# Designing a Nanobody for an Alanine-Rich Helix on SpoVG

The target is SpoVG, a putative septation protein from Bacillota. The site pairs one face of a helix, lined with small alanines, with a strand edge carrying isoleucines. Acidic residues and a lysine are scattered around them. A binder has to fill shallow greasy ground without burying charge badly, and alanines offer little to grip. The binder here is a nanobody, a single antibody domain that makes contact mainly through three loops, CDR1 to CDR3.

Structures and binding calls alike come from computation; nothing here was measured.

Target sequence: MTITDIRVRKIYPTGKMRGIVSVTFDDEFVVHDIKVIEGQNGFFIAMPSRKTPEGEFKDICHPIKSEMRKMMQDAVLAAYDEAAKAQKEEENNQDQENESHTLEVDYEEE

Starting nanobody: DVQLVESGGGLVQPGGSLRLSCAASESIVSSNSMAWYRQGPGEQRELVAVILPGGLPIYADSVKGRFTISRDNAKNMVYLLMSNLRPEDTAVYYCNRFRSGPWGQGTQVTVSS

Co-folded model of the target and the binder:
Amino acid sequence: MTITDIRVRKIYPTGKMRGIVSVTFDDEFVVHDIKVIEGQNGFFIAMPSRKTPEGEFKDICHPIKSEMRKMMQDAVLAAYDEAAKAQKEEENNQDQENESHTLEVDYEEE
Amino acid sequence: DVQLVESGGGLVQPGGSLRLSCAASESIVSSNSMAWYRQGPGEQRELVAVILPGGLPIYADSVKGRFTISRDNAKNMVYLLMSNLRPEDTAVYYCNRFRSGPWGQGTQVTVSS
């Protein structure tokens, strides 16, 4: 499976949950609601989850192989870093945040 | 330890082109996200481009449409093709695995009349 598109949907300037991202695989399948989390030891991603009747949160999907997990995390964090930088520059210009930025990614040339 | 050696920098006029190269001492390019960073005078180091193991590139907004990251897994090389260069692209450029250190010497790119 290959990541073919990454869209940063929301950026939150404060708190531990810093962003919401969608990742498209093979131009055929998208996972929404991947979260960017700022932990004490750095940034990481959390998969979309649902609350169980017992009140716990359970991931609805996840990477099985560590290589896939690393690739997803690298992709999401790279896209988040650029989108967050762009938003901070707009705040310094005193503009209101109007929308989430989506980082447009280019495919390697054939 | 893996060593990464950057090359291909130089002095170029605005609108010019350069191709940067990154040679890795071990076979790591195919299995890692590889990145180019740059640090301009008095600035912090910033991400320029990342290439994922599957080949997907991710670019900083400031370089989209002008720069192309690529790799040659057989040669264990990463490249950054820079086109339509501007004075603000003046920096030392560094190659590494994404979100990893330590840093090499880098290669100086200077865009000036």
């Amino acid at each position: 499976m290959t990541i073919t598109d990454i869209r940063v949907r929301k950026i939150y300037p404060t708190g531990k949950m810093r962003g919401i991202v969608s990742v498209t695989f093979d131009d055929e399948f998208v996972v929404h609601d991947i979260k960017v989390i700022e932990g004490q030891n750095g940034f990481f991603i959390a998969m979309p989850s649902r609350k169980t009747p017992e009140g716990e949160f359970k991931d609805i999907c996840h990477p099985i192989k560590s290589e896939m997990r690393k690739m997803m995390q690298d992709a999401v964090l790279a896209a988040y870093d650029e989108a967050a930088k762009a938003q901070k520059e707009e705040e310094n210009n005193q503009d209101q945040e109007n929308e989430s930025h989506t980082l447009e990614v280019d495919y390697e040339e054939e | 330890d893996v060593q990464l050696v950057e090359s291909g920098g130089g002095l170029v006029q605005p609108g010019g082109s350069l191709r940067l190269s990154c040679a890795a001492s071990e076979s790591i390019v195919s299995s890692n996200s590889m990145a180019w960073y740059r640090q301009g005078p008095g600035e912090q180091r910033e991400l320029v481009a990342v290439i994922l193991p599957g080949g997907l590139p991710i670019y900083a907004d400031s370089v989209k449409g002008r720069f192309t990251i690529s790799r040659d897994n057989a040669k264990n090389m990463v490249y950054l093709l820079m086109s339509n260069l501007r004075p603000e692209d003046t920096a030392v450029y560094y190659c590494n695995r994404f979100r990893s250190g330590p840093w090499g010497q880098g290669t100086q790119v200077t865009v000036s009349s």

Residues are numbered sequentially along each chain. In the starting model, binder S33 (CDR1) hydrogen-bonds to target D74. In CDR2, L52 and L56 lie against the strand residue I3, P53 meets M71, and I58 sits among I6, A75 and A78. In CDR3, F98 covers D74, L77 and A78, while R99 forms a salt bridge with D81. Framework residue E46 pairs with K85.

## 1. S33N/P53S

The first mutant, S33N/P53S, is predicted to diminish binding greatly, so the starting design remained the current lead. S33 had hydrogen-bonded to the target's D74, and P53 had rested on its M71. With both substitutions, the model gave no trustworthy placement for either residue. Serine is smaller and more polar than proline, which may suit M71 poorly, but the two effects can't be separated.

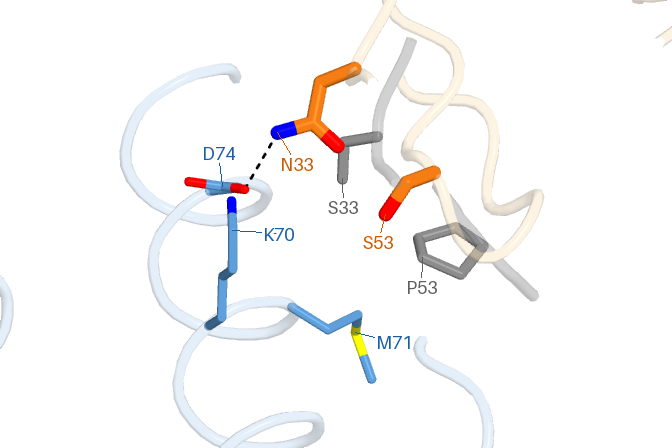
Close-up of S33N/P53S, with target residues K70, M71 and D74. Only one of the repeated predictions is pictured each time, with dashes for its possible hydrogen bonds; the description keeps to bonds found in a majority of the models.

## 2. S33L/L56M

The S33L/L56M mutant is predicted to boost binding by a large margin, and it became the current lead. L33 gave up the serine's hydrogen bond to D74 but spread over target M71, D74 and A75. M56 swapped contact with I3 for D5, keeping T4 and I6. The whole pose shifted, with I58 now on A78, A79 and E82. Added greasy surface at 33 plausibly helped, though the pair was never split.

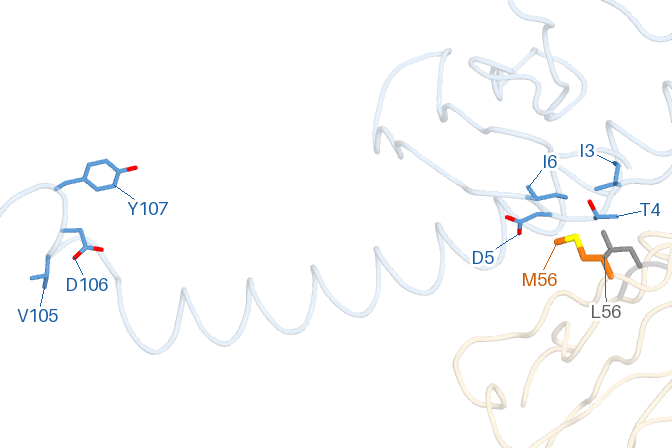
Close-up of L56M, with target residues I3, T4, D5, I6, V105, D106 and Y107.

## 3. L52I/I58V

Next came L52I/I58V, which falls far behind in the prediction and left the lead unchanged. L52 had packed against the target's I3 and A75, and I58 against A78, A79 and E82. Neither replacement was placed reliably. Both swaps keep the greasy character, so shape may matter here: isoleucine branches differently from leucine, and valine is smaller than isoleucine.

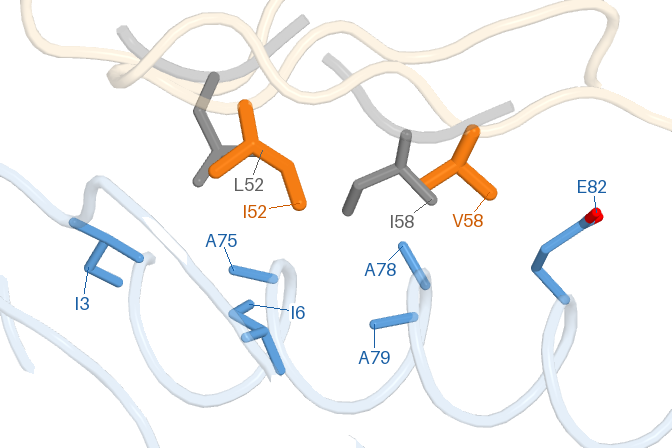
Close-up of L52I/I58V, with target residues I3, I6, A75, A78, A79 and E82.

## 4. L33T/L52Y

L33T/L52Y substantially underperforms in silico, and the lead held. It altered two leucines that both touch target A75: L33, which also reaches M71 and D74, and L52, which also covers I3. The predicted interface lost its definition. Threonine offers less greasy surface than leucine, while tyrosine is much bulkier; either could be the cause.

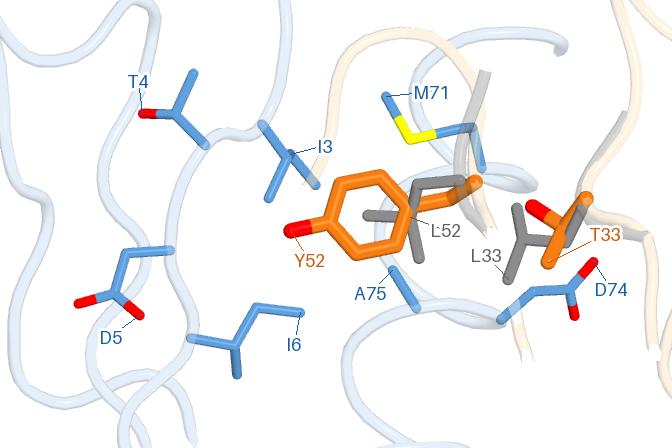
Close-up of L33T/L52Y laid onto the earlier design's pose, with target residues I3, T4, D5, I6, M71, D74 and A75.

## 5. L33H/F98R

For L33H/F98R, predicted affinity is far lower, and the mutant was dropped. L33 had covered target M71, D74 and A75; F98 had packed on D74 and A78. No dependable pose emerged for H33 or R98. Arginine's positive charge could in principle attract D74, yet that was evidently not enough. Losing two greasy side chains at once is a likely reason.

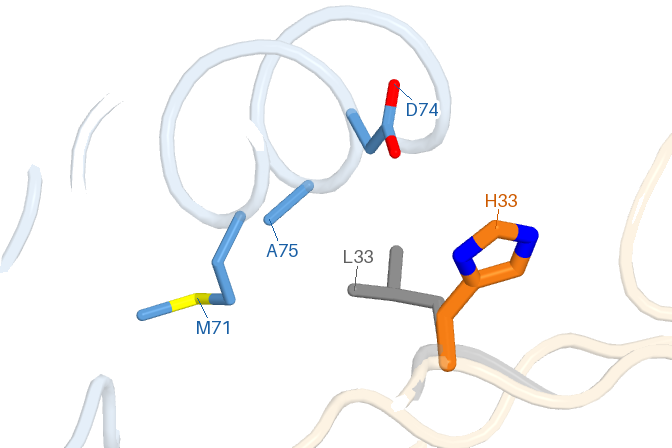
Close-up of L33H laid onto the earlier design's pose, with target residues M71, D74 and A75.

## 6. I58L/R99L

The I58L/R99L mutant comes out far behind in the prediction, so the lead carried on. I58 had packed on target A78, A79 and E82. R99 had lain along L77 while forming a salt bridge with D81. Leucine has no charge to offer D81, so that pairing could not survive, which may explain much of the drop. The contribution of I58L is unclear.

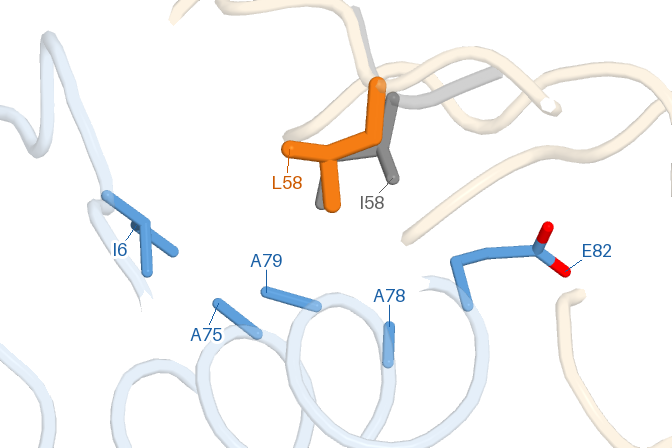
Close-up of I58L, with target residues I6, A75, A78, A79 and E82.

## 7. G54T/R99W

G54T/R99W is predicted to diminish binding severely, and the lead did not change. G54 had only grazed the target's T2, whereas R99 held its salt bridge with D81 and packed on L77. Tryptophan could cover L77 but is uncharged, so it cannot replace the pairing with D81. That is the simpler suspect, although G54T came along with it.

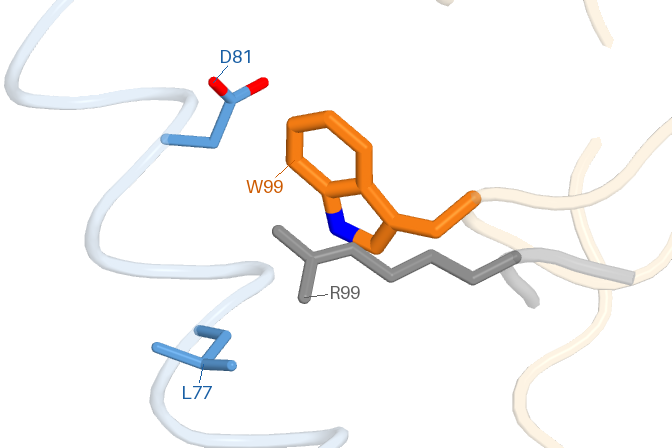
Close-up of R99W, with target residues L77 and D81.

## 8. L52D/Y59V

With L52D/Y59V, predicted affinity is much lower, and the lead stayed in place. L52 had nestled against the target's I3 and A75, while Y59 made only slight contact with E82. Neither new residue could be positioned with confidence. Aspartate puts a negative charge where the neighbors are greasy, a probable source of trouble, whatever Y59V added.

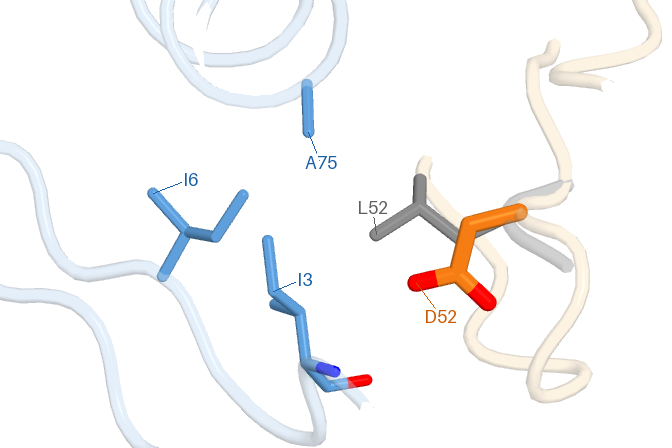
Close-up of L52D laid onto the earlier design's pose, with target residues I3, I6 and A75.

## 9. M56L/F98Y

The M56L/F98Y mutant outperforms the lead in silico by a plain margin, and it took over as the current lead. L56 touched the same target residues as M56 had: T4, D5 and I6. Y98 likewise kept F98's contacts with D74 and A78. R99 stopped packing on L77 but retained its salt bridge with D81. These contacts don't explain the gain, nor which substitution earned it.

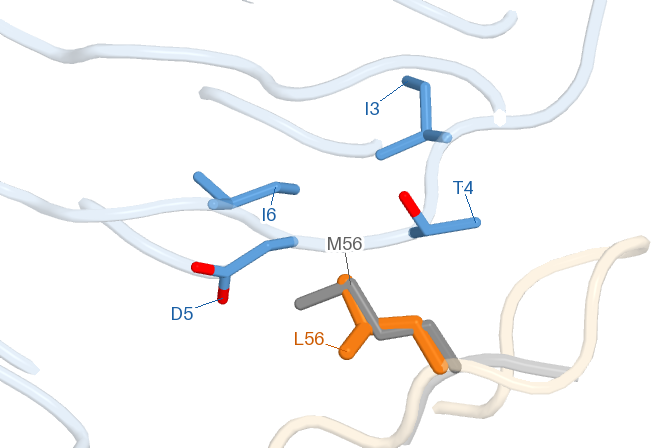
Close-up of M56L, with target residues I3, T4, D5 and I6.

## 10. L56Y/Y98F

L56Y/Y98F is predicted to weaken binding greatly, leaving the lead as it was. L56 had packed on target T4, D5 and I6, and Y98 on D74 and A78. Both placements became unreliable. Phenylalanine at 98 had featured in an earlier lead, so the bulk of tyrosine at 56 is the likelier problem, but the pairing leaves this open.

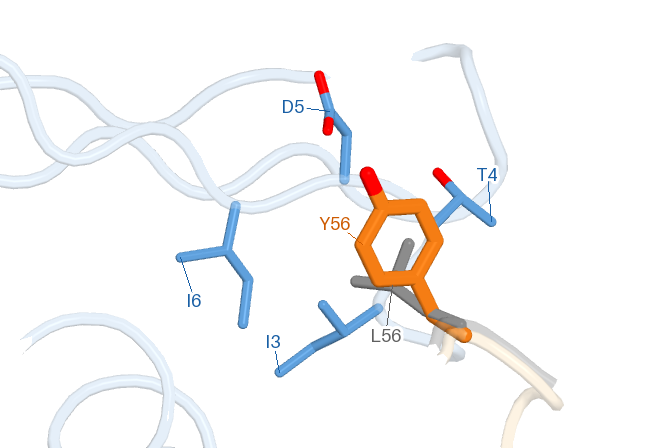
Close-up of L56Y laid onto the earlier design's pose, with target residues I3, T4, D5 and I6.

## 11. I58L/Y98L

I58L/Y98L trails far behind the lead in the prediction and was not kept. Here the model did settle on a pose, but a shifted one. L58 held on to A79 of the target and lost A78 and E82; L98 kept D74 and lost A78; P53 came away from M71. Leucine lacks tyrosine's flat aromatic ring, which may partly explain the thinner contact at 98.

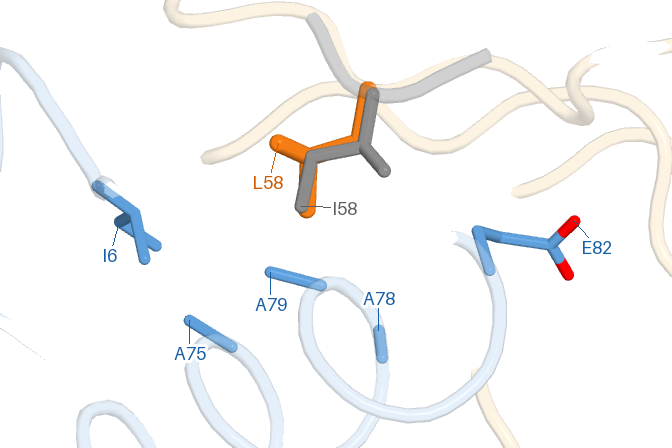
Close-up of I58L, with target residues I6, A75, A78, A79 and E82.

## 12. L52V/Y98D

The L52V/Y98D mutant heavily underperforms in silico, and the lead was retained. L52 had covered target I3 and A75, and Y98 had packed on D74 and A78. The model offered no firm position for either substitute. An aspartate at 98 would bring negative charge toward the like-charged D74, a plausible cause of repulsion. Valine's shorter side chain may also have cost something.

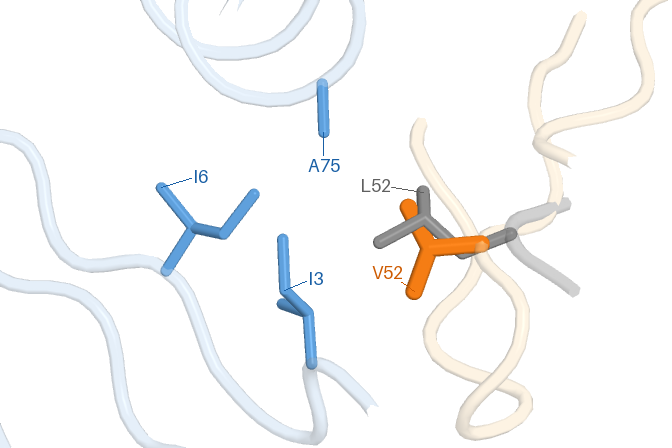
Close-up of L52V, with target residues I3, I6 and A75.

## 13. L56G/Y98F

For L56G/Y98F, predicted affinity is far lower, and the lead remained. F98 preserved the contacts with target D74 and A78, but G56 merely brushed T4, losing D5 and I6. The pose moved, bringing L52 onto D5 and I6 and a backbone hydrogen bond between G54 and I3. Those gains did not compensate. Glycine has no side chain to cover the strand, a likely weakness.

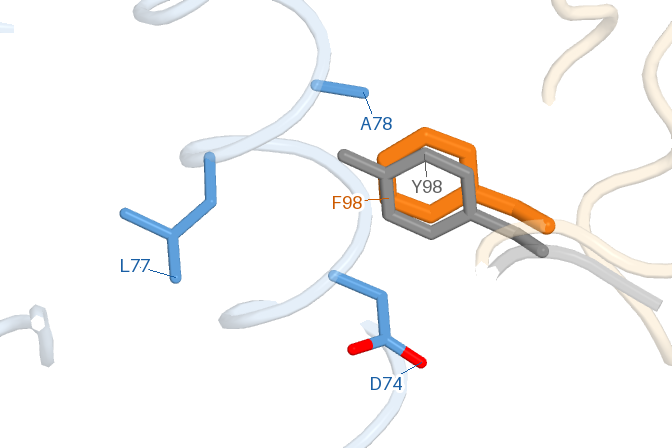
Close-up of Y98F, with target residues D74, L77 and A78.

## 14. L33P/Y59R

L33P/Y59R is predicted to diminish binding by a wide margin, so it was set aside. L33 had packed on the target's M71, D74 and A75, while Y59 barely met E82. Confidence in both positions disappeared. Proline is smaller than leucine and more rigid, which may disturb CDR1. Arginine could in principle attract E82, but no such pairing was reliably modelled.

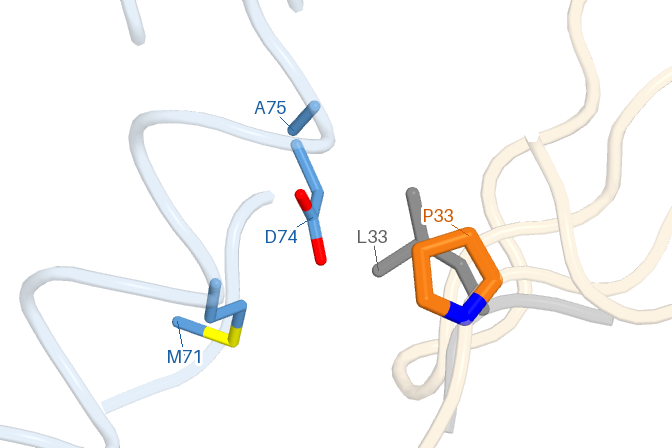
Close-up of L33P, with target residues M71, D74 and A75.

## 15. L33H/Y59S

The L33H/Y59S mutant lands far behind in the prediction, and the lead was unaffected. It replaced L33, with its contacts to target M71, D74 and A75, and Y59, which lightly touched E82. Neither was placed convincingly afterward. H33 had now fared badly beside two different partners, which fits the idea that a more polar ring suits this spot less than leucine, without proving it.

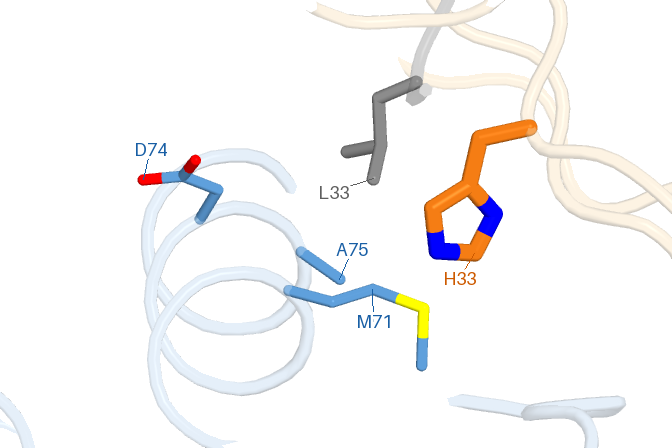
Close-up of L33H, with target residues M71, D74 and A75.

## 16. N32D/Y98W

N32D/Y98W comes out plainly ahead in the prediction and became the current lead. W98 kept the contacts with target D74 and A78 and added L77, while L33 let go of A75. Residue 32 had no steady contact with the target before or after. Tryptophan's larger aromatic surface is a reasonable explanation for the gain, though N32D may have contributed indirectly.

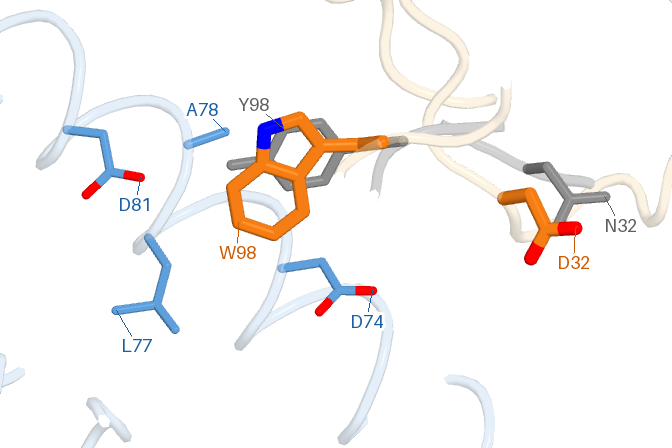
Close-up of N32D/Y98W, with target residues D74, L77, A78 and D81.

## The best design

The last lead is the best overall, and is predicted to bind far more strongly than the starting nanobody. It differs from the start by N32D, S33L and F98W; position 56 went from leucine to methionine and back.

Final nanobody: DVQLVESGGGLVQPGGSLRLSCAASESIVSSDLMAWYRQGPGEQRELVAVILPGGLPIYADSVKGRFTISRDNAKNMVYLLMSNLRPEDTAVYYCNRWRSGPWGQGTQVTVSS

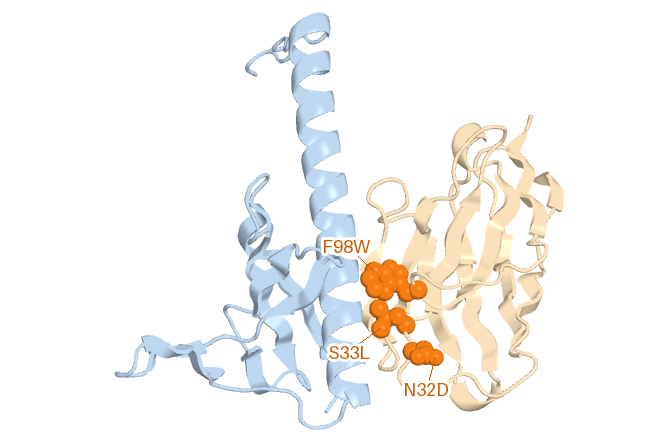
The whole final complex, with the target in pale blue, the binder in pale orange and the side chains that differ from the start as orange spheres.

## What this target wants from a binder

The predictions favor greasy side chains of the right shape, framed by one well-placed charge. In CDR2, L52 covers the target's I3 and A75, and isoleucine, valine, tyrosine and aspartate there all appeared in losing mutants. I58 lies along A78, A79 and E82, where valine and leucine did no better. Position 56 favors a medium-sized greasy residue over T4, D5 and I6: leucine and methionine both featured in leads, while tyrosine and glycine did not. P53 on M71 is worth keeping, though only serine was tried.

In CDR1, position 33 favors leucine beside D74; asparagine, threonine, histidine and proline all sat in losing pairs. In CDR3, position 98 wants a broad aromatic. Tryptophan reaches D74, L77 and A78, whereas arginine, leucine and aspartate fared poorly. R99 should keep its positive charge for D81, since leucine and tryptophan both coincided with large predicted losses.

The things to avoid are charge against the I3 and A75 patch, negative charge near D74, and loss of side-chain bulk at 56. Because every mutant carried two substitutions, these remain strong hints rather than isolated effects, and single-substitution tests would sharpen them.